The target is a ribosome-associated protein of the HPF/RaiA family, from a Planctomycetota bacterium. The site in question lies mostly across its beta strands, taking in neighbouring loops and part of a helix. The binder is a nanobody of 125 residues, numbered sequentially along the chain rather than by an antibody scheme.

Target sequence: MHIQFNTDSSIEGRDTLFASFRPDIEKTLERFSEHLTRLEIHVSDVNGDKKADDDVHCTLEARREGKKPNVVTNQAANPRQAVLGAVDKLKRSLESDLGRERDKARR

Starting nanobody: DVQLVESGGGLVNPGGSLRLSCAASGRISSTPLMGWFRQAPGKEREFVVAIIGNITFYDAVSLEGRFTISRDNAKNTVYLQINSLRPEDTAVYYCASTAGDISGYYDDPEYYDYWGQGTLVTVSS

Folding the sequences together gives this model.
Amino acid sequence: MHIQFNTDSSIEGRDTLFASFRPDIEKTLERFSEHLTRLEIHVSDVNGDKKADDDVHCTLEARREGKKPNVVTNQAANPRQAVLGAVDKLKRSLESDLGRERDKARR
Amino acid sequence: DVQLVESGGGLVNPGGSLRLSCAASGRISSTPLMGWFRQAPGKEREFVVAIIGNITFYDAVSLEGRFTISRDNAKNTVYLQINSLRPEDTAVYYCASTAGDISGYYDDPEYYDYWGQGTLVTVSS
């Protein structure tokens, strides 16, 4: 599984930040590693109805061979919480997708 | 709830350009996925581009770089710049938005919760 980590100009220390939570990402998604070809992680500040201090936003794009990309979003107070929350949502989405695919294949 | 109003459509010569706008109002979530779709006469609605935050999603091969999406967060407005217009770009262009945080597929019209009325783009032949 290839992981690409991106930030916008408002988020400092991209490489250090990624190194700090890469092991947690890999552990959380370990059982899906044979299904995922690529994971793109985007972290930024996002305008909206929330204050800037709480507006760190993560978008994940997860690719599986022969499947459309899955997109997950999460918002939190800091980059670590935003990313790891999004990864947990992705884990749940993948569990659901693979469960349906397994049920369909058994028919 | 959310209302989406498209504007900027019209009649244009081949090779011309248009800038479409999609203004969002109402109870707008902090990070909606915003998308552009189009429907030509007698055809199914098709995905053009989408944006969430500063991240764009589009089929670069089929659009050949002629379509650019951008966002003005202060105005809750998304823009679609269409360059080098061709007669096959003639369609009603629809803006769409999700209600909240997403987990799914940006090119599926059933994934979007809110839709505008559309703006007609006609490219003369």

Every structure and outcome here was computed, not measured, with each effect judged by comparing predicted interfaces. Each trial altered the current lead, the best design up to that point, and its mutations were carried forward only if they improved on it.

The first trial changed the nanobody's Tyr106, in CDR3, to Lys. The variant was predicted to bind more weakly than the start. Neither could be placed on the target with confidence, so no contacts explain the effect of trading an aromatic ring for a flexible, charged chain.

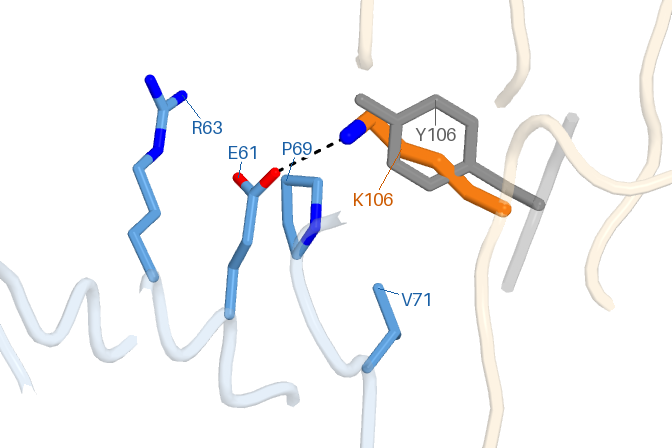
Tyr106 to Lys near the target's Glu61, Arg63, Pro69 and Val71, with the old side chain gray, the new one orange and target residues blue. Each close-up shows one of several predicted models, with close polar atoms joined by dashes; the discussion ignores those that don't recur across predictions.

Trial 2 combined Thr31 to Ile in CDR1 with Ile102 to Val, Asp107 to Ser and Tyr111 to Glu in CDR3. Predicted affinity was higher, and this became the current lead. The nanobody now had a defined position, with Ile31 resting against the target's His57. Val102 lay against the target's Val71 and hydrogen-bonded to its Thr73, including a backbone-to-backbone bond of the kind that pairs beta strands. Ser107 only grazed the target's Lys68, and Glu111 made no lasting contact. None of the four can be credited alone.

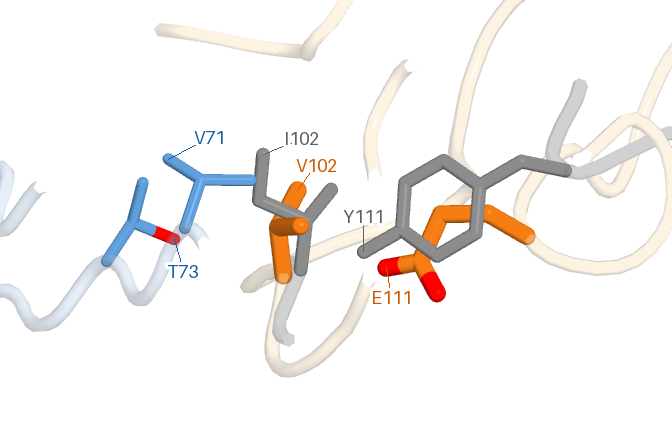
Ile102 to Val and Tyr111 to Glu, with the target's Val71 and Thr73.

In trial 3, Tyr105 in CDR3 became Leu, and the design was predicted to bind far more weakly. The tyrosine had stretched along the target's Lys68, Pro69, Asn70 and Asp97, hydrogen-bonding to the last. With leucine, which has no polar group to offer this largely polar patch, the model no longer settled on a reliable complex.

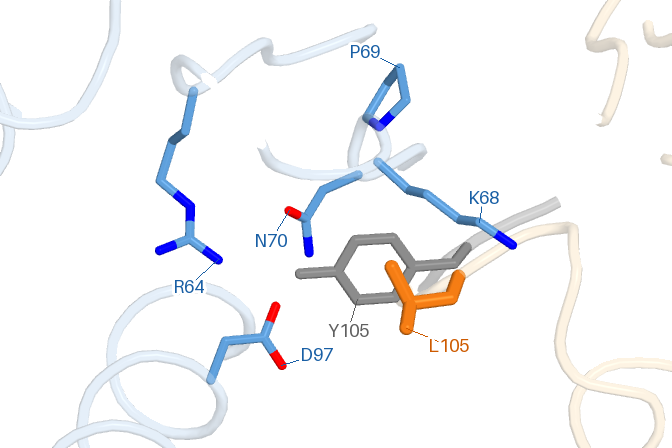
Tyr105 to Leu beside the target's Lys68, Pro69, Asn70 and Asp97.

Trial 4 changed Tyr105 to Gln. This design was predicted to bind more tightly and took over as the current lead. Yet glutamine touched only the target's Lys68, giving up the tyrosine's other contacts, and the nanobody's Gly104 lost a backbone hydrogen bond to the target's Asn70. The contacts do not explain the gain, though the three residues tried suggest that polarity mattered more here than an aromatic ring.

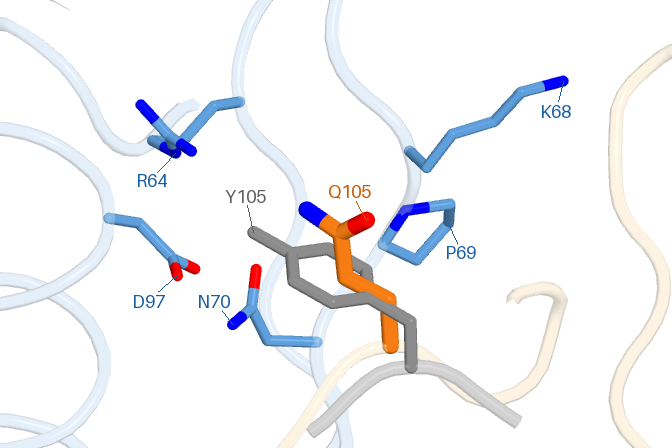
Tyr105 to Gln, with the target's Lys68, Pro69, Asn70 and Asp97.

Val102 to Ile and Tyr106 to Phe came together in trial 5, and predicted affinity was far lower. No dependable binding position remained. In the current lead, Tyr106 lay against the target's Glu61, Pro69 and Val71 and hydrogen-bonded to Glu61. Phenylalanine keeps the ring but lacks the hydroxyl, a plausible cause, although the extra bulk at 102 could also have contributed.

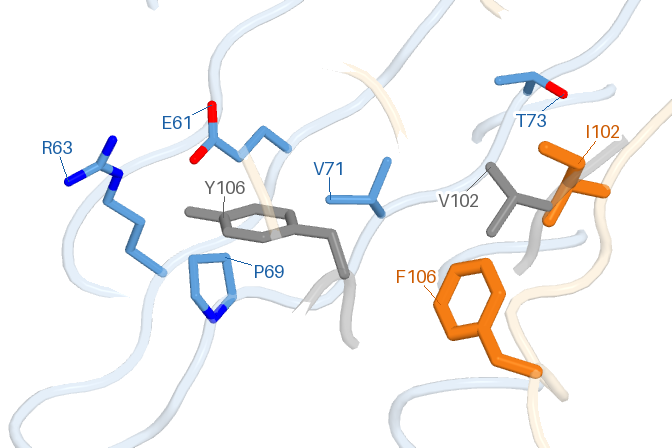
Val102 to Ile and Tyr106 to Phe, with the target's Glu61, Pro69, Val71 and Thr73.

Trial 6 replaced Asp59 in CDR2 with Arg, giving a design predicted to bind more weakly. Neither side chain made a persistent contact with the target. The target's Lys68 was nearby, so turning a negative charge positive may have introduced some repulsion.

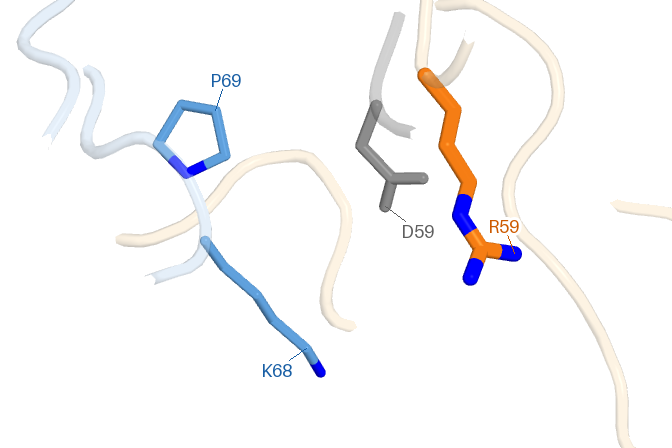
Asp59 to Arg near the target's Lys68 and Pro69.

With Val102 to Thr, in trial 7, predicted affinity was lower. Threonine kept both hydrogen bonds to the target's Thr73 and still sat against it, but lost touch with the target's Val71. It has nearly the shape of valine, with a hydroxyl in place of one methyl group, so the spot probably preferred a nonpolar side chain.

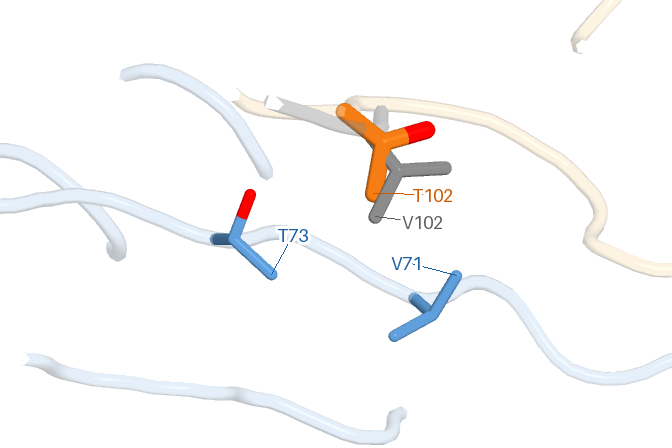
Val102 to Thr next to the target's Val71 and Thr73.

Trial 8 paired Val102 to Ile with Gln105 to Tyr, and the result was predicted to bind more weakly. Ile102 held the hydrogen bonds to the target's Thr73 and the contact with its Val71, but no longer nestled against Thr73. Tyr105 again reached the target's Pro69, Asn70 and Asp97, while the neighbouring Tyr106 stopped leaning on the target's Glu61. Since the complex stayed well defined with Ile102, suspicion for trial 5 shifted toward Phe106, without proof.

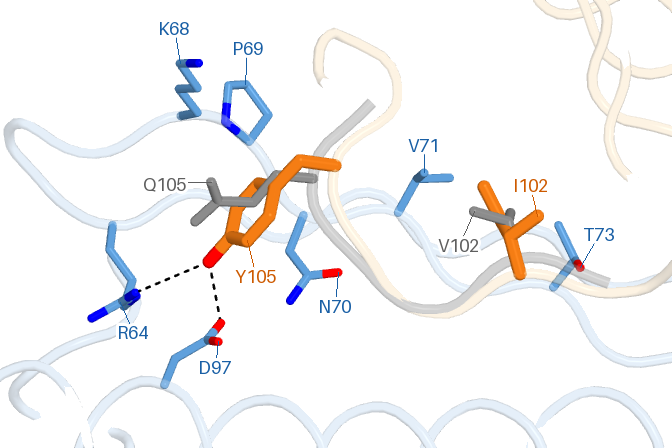
Gln105 to Tyr and Val102 to Ile, with the target's Lys68, Pro69, Asn70, Val71, Thr73 and Asp97.

Trial 9 made four mutations: Ile55 to Leu in CDR2, and Asp101 to Ile, Val102 to Ile and Tyr106 to Pro in CDR3. Predicted affinity was far lower, and the nanobody's placement became uncertain. Ile55 had covered the target's His42 and Thr59, while Asp101 had formed a salt bridge with its Lys89 and a hydrogen bond with its Thr73. Isoleucine can make neither side-chain bond, and proline cannot stand in for the ring and hydroxyl of Tyr106. Any of these changes could have contributed.

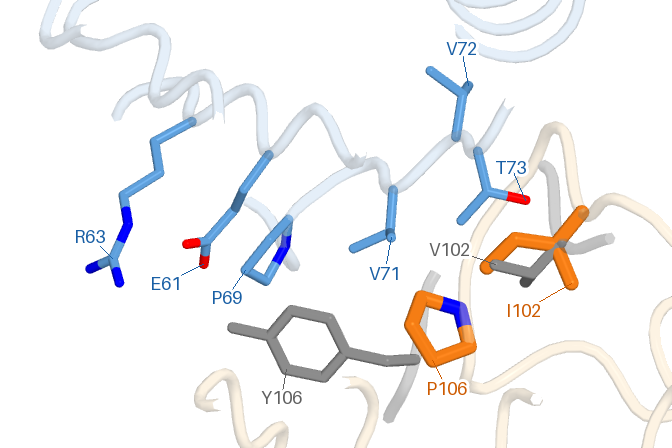
Val102 to Ile and Tyr106 to Pro, with the target's Glu61, Pro69, Val71 and Thr73.

Met34 to Thr in CDR1, trial 10, left predicted affinity about the same, and the current lead stayed. Neither residue engaged the target, consistent with a position that usually points into a nanobody's core. The nearby Ile31 lost a contact with the target's Val46 at no evident cost.

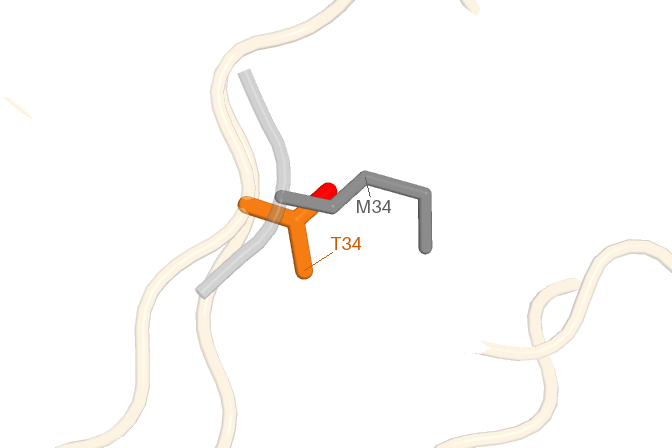
Met34 to Thr, with no target residue close enough to be drawn.

Trial 11 brought together Ile31 to Val, Asp59 to Ser, Gly104 to Ser and Tyr106 to Asp. The design was predicted to bind far more weakly, and its position could not be trusted. Ile31 had touched the target's Val46 and His57, and Gly104 had bonded backbone to backbone with its Val71. The mutations shortened the first, added a side chain to the second, and put an acid at 106, close to the target's acidic Glu61. Their effects could not be separated.

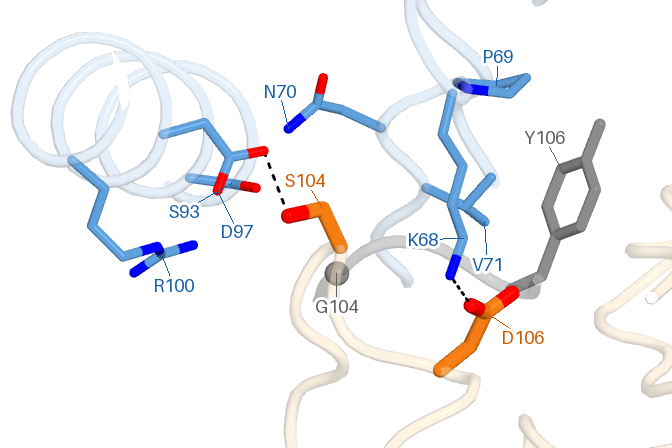
Gly104 to Ser and Tyr106 to Asp, with the target's Pro69, Asn70, Val71 and Ser93.

In trial 12, Tyr58 in CDR2 became Arg. Predicted affinity was higher, making this the current lead. Neither residue held a consistent contact with the target, so the reason is unclear. An indirect effect on the shape of CDR2 is one possibility.

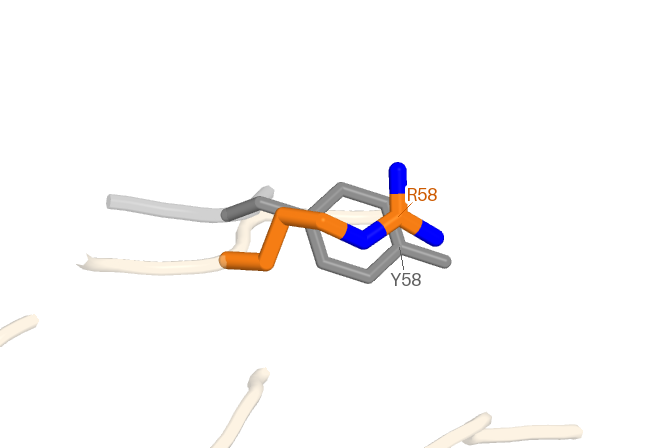
Tyr58 to Arg, with no target residue near enough to appear.

Trial 13 changed Gly104 to Phe, and the variant was predicted to bind far more weakly. The model lost any clear arrangement of the two proteins. Glycine's backbone had been hydrogen-bonded to that of the target's Val71, and so close an approach probably left little room for a large ring.

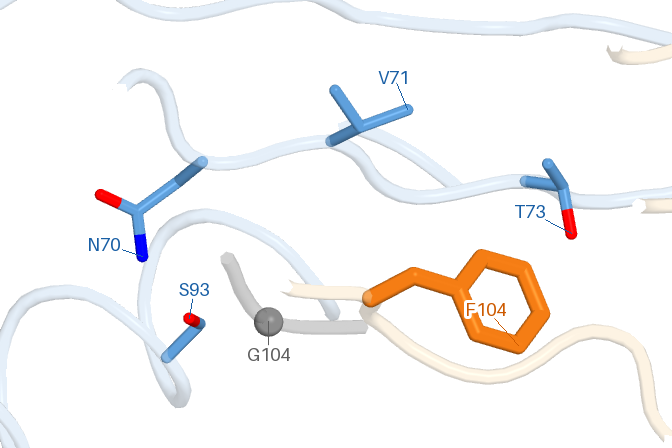
Gly104 to Phe beside the target's Asn70, Val71, Thr73 and Ser93.

Trial 14 tried Val102 to Ile with Gln105 to Tyr, this time alongside Arg58. Predicted affinity was again lower. Tyr105 recovered its hydrogen bond to the target's Asp97, and Asp101 moved against the target's Thr73. However, Ile102 and Tyr106 lost their snug fits against the target's Thr73 and Glu61 respectively, and Asp59 lost a salt bridge that it made with the target's Lys68 in the current lead. The two larger side chains may have nudged the interface out of place.

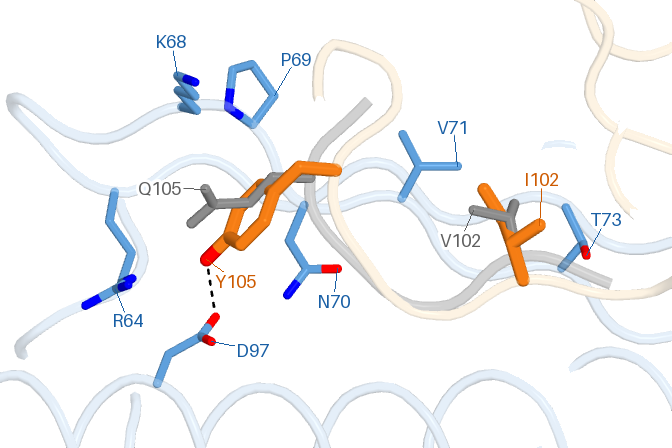
Gln105 to Tyr and Val102 to Ile, shown with the target's Lys68, Asn70, Val71, Thr73 and Asp97.

Leu33 to Met in CDR1 and Gly53 to Glu in CDR2 made up trial 15. The design was predicted to bind more tightly and became the current lead. Met33, like the leucine, merely brushed the target's Val71. Glu53 reached the target's His57, lying against it and forming a hydrogen bond where glycine had made no regular contact. The nanobody's Ile52 also met the target's Val71, while Asp101 lost its hydrogen bond to the target's Thr73. A carboxylate suits histidine well, but neither mutation was tested alone.

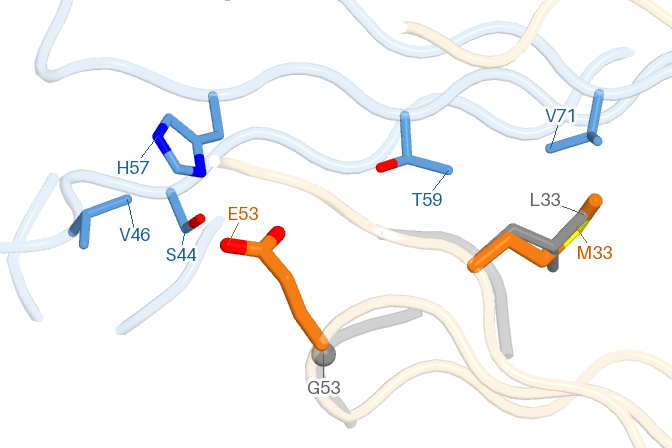
Gly53 to Glu and Leu33 to Met, with the target's Ser44, His57, Thr59 and Val71.

For Gly104 to Arg, in trial 16, predicted affinity was far lower. The backbone bond to the target's Val71 survived, and the nanobody even gained a hydrogen bond from Tyr106 to the target's Arg63 and a salt bridge from Asp108 to its Lys68. But Val102 lost its contact with Val71 and one hydrogen bond to Thr73. As with phenylalanine, a bulky side chain here seemed to disturb how CDR3 lay along the strand.

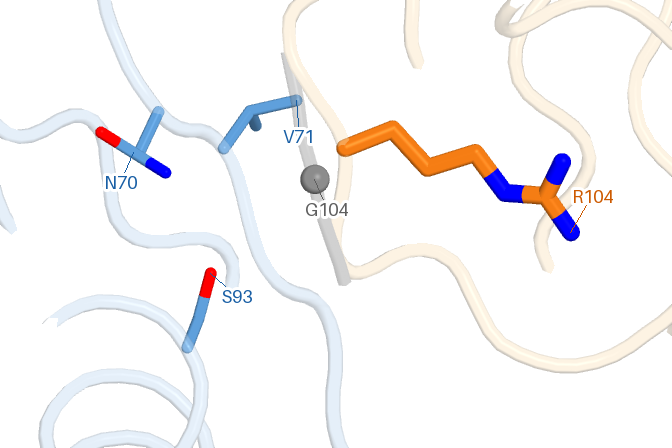
Gly104 to Arg near the target's Asn70, Val71 and Ser93.

Trial 17 changed Val102 to Pro. Predicted affinity was essentially unchanged, so valine stayed. Proline remained against the target's Thr73 and kept the backbone-to-backbone bond, but lost the other hydrogen bond and the contact with the target's Val71. Threonine had also lost that contact, so the better showing of proline may reflect its nonpolar, rigid ring.

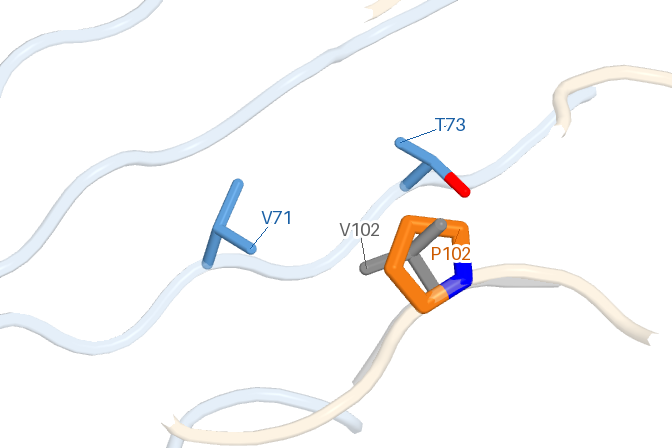
Val102 to Pro beside the target's Val71 and Thr73.

In trial 18, Glu111 in CDR3 became Leu. This variant was predicted to bind more tightly and replaced the current lead. Leucine only skimmed the target's Val71, where glutamate had made no stable contact. Elsewhere, Met33 settled against Val71, Ile31 against the target's Val46, and Glu53 gained a hydrogen bond to its Ser44. In exchange, Ser30, Ile31 and Ile52 lost contacts with the target's Gln75, Thr73 and Val71 respectively. Removing a charge beside a nonpolar patch may have let the loops seat better.

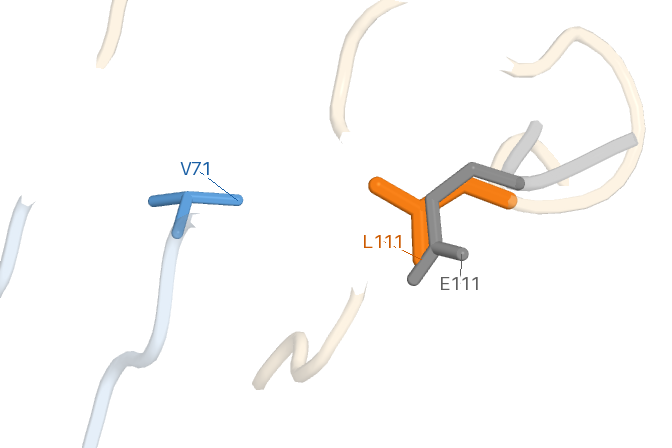
Glu111 to Leu near the target's Val71.

That design was the best overall, with a confidently modelled interface and a predicted affinity far higher than the start. It carried Ile31, Met33, Glu53, Arg58, Val102, Gln105, Ser107 and Leu111.

Final nanobody: DVQLVESGGGLVNPGGSLRLSCAASGRISSIPMMGWFRQAPGKEREFVVAIIENITFRDAVSLEGRFTISRDNAKNTVYLQINSLRPEDTAVYYCASTAGDVSGQYSDPELYDYWGQGTLVTVSS

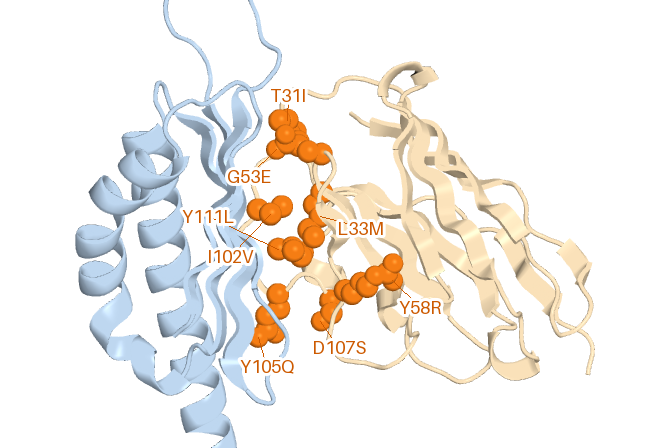
The whole final complex, with the target pale blue, the nanobody pale orange and the side chains that differ from the start as orange spheres.

For this target, the predictions favor a CDR3 that runs along the strand holding Val71 and Thr73 and bonds to its backbone. That means glycine at nanobody position 104 and a compact nonpolar residue at 102, either valine or proline. Tyr106 offers a ring for the target's Pro69 and Val71 and hydrogen bonds for its Glu61 and Arg63, while Asp101 pairs with its Lys89. Position 105 does best with polar glutamine, and 111 does better with leucine than glutamate.

The other loops cover the neighbouring strands and loops of the target. The nanobody's Ile31 meets Val46 and His57, Ile55 meets His42 and Thr59, and Phe57 meets Thr59, Glu61 and Val71, which Met33 also touches. Glu53 supplies hydrogen bonds to the target's Ser44 and His57, and the backbone of Arg58 bonds to its Arg63. Most of these roles rest on modelled contacts rather than single mutations.

The predictions argue against bulky side chains at nanobody position 104, threonine at 102, leucine at 105 and arginine at 59. They also discourage replacing Tyr106, since every design that did so had lower predicted affinity, though usually alongside other mutations.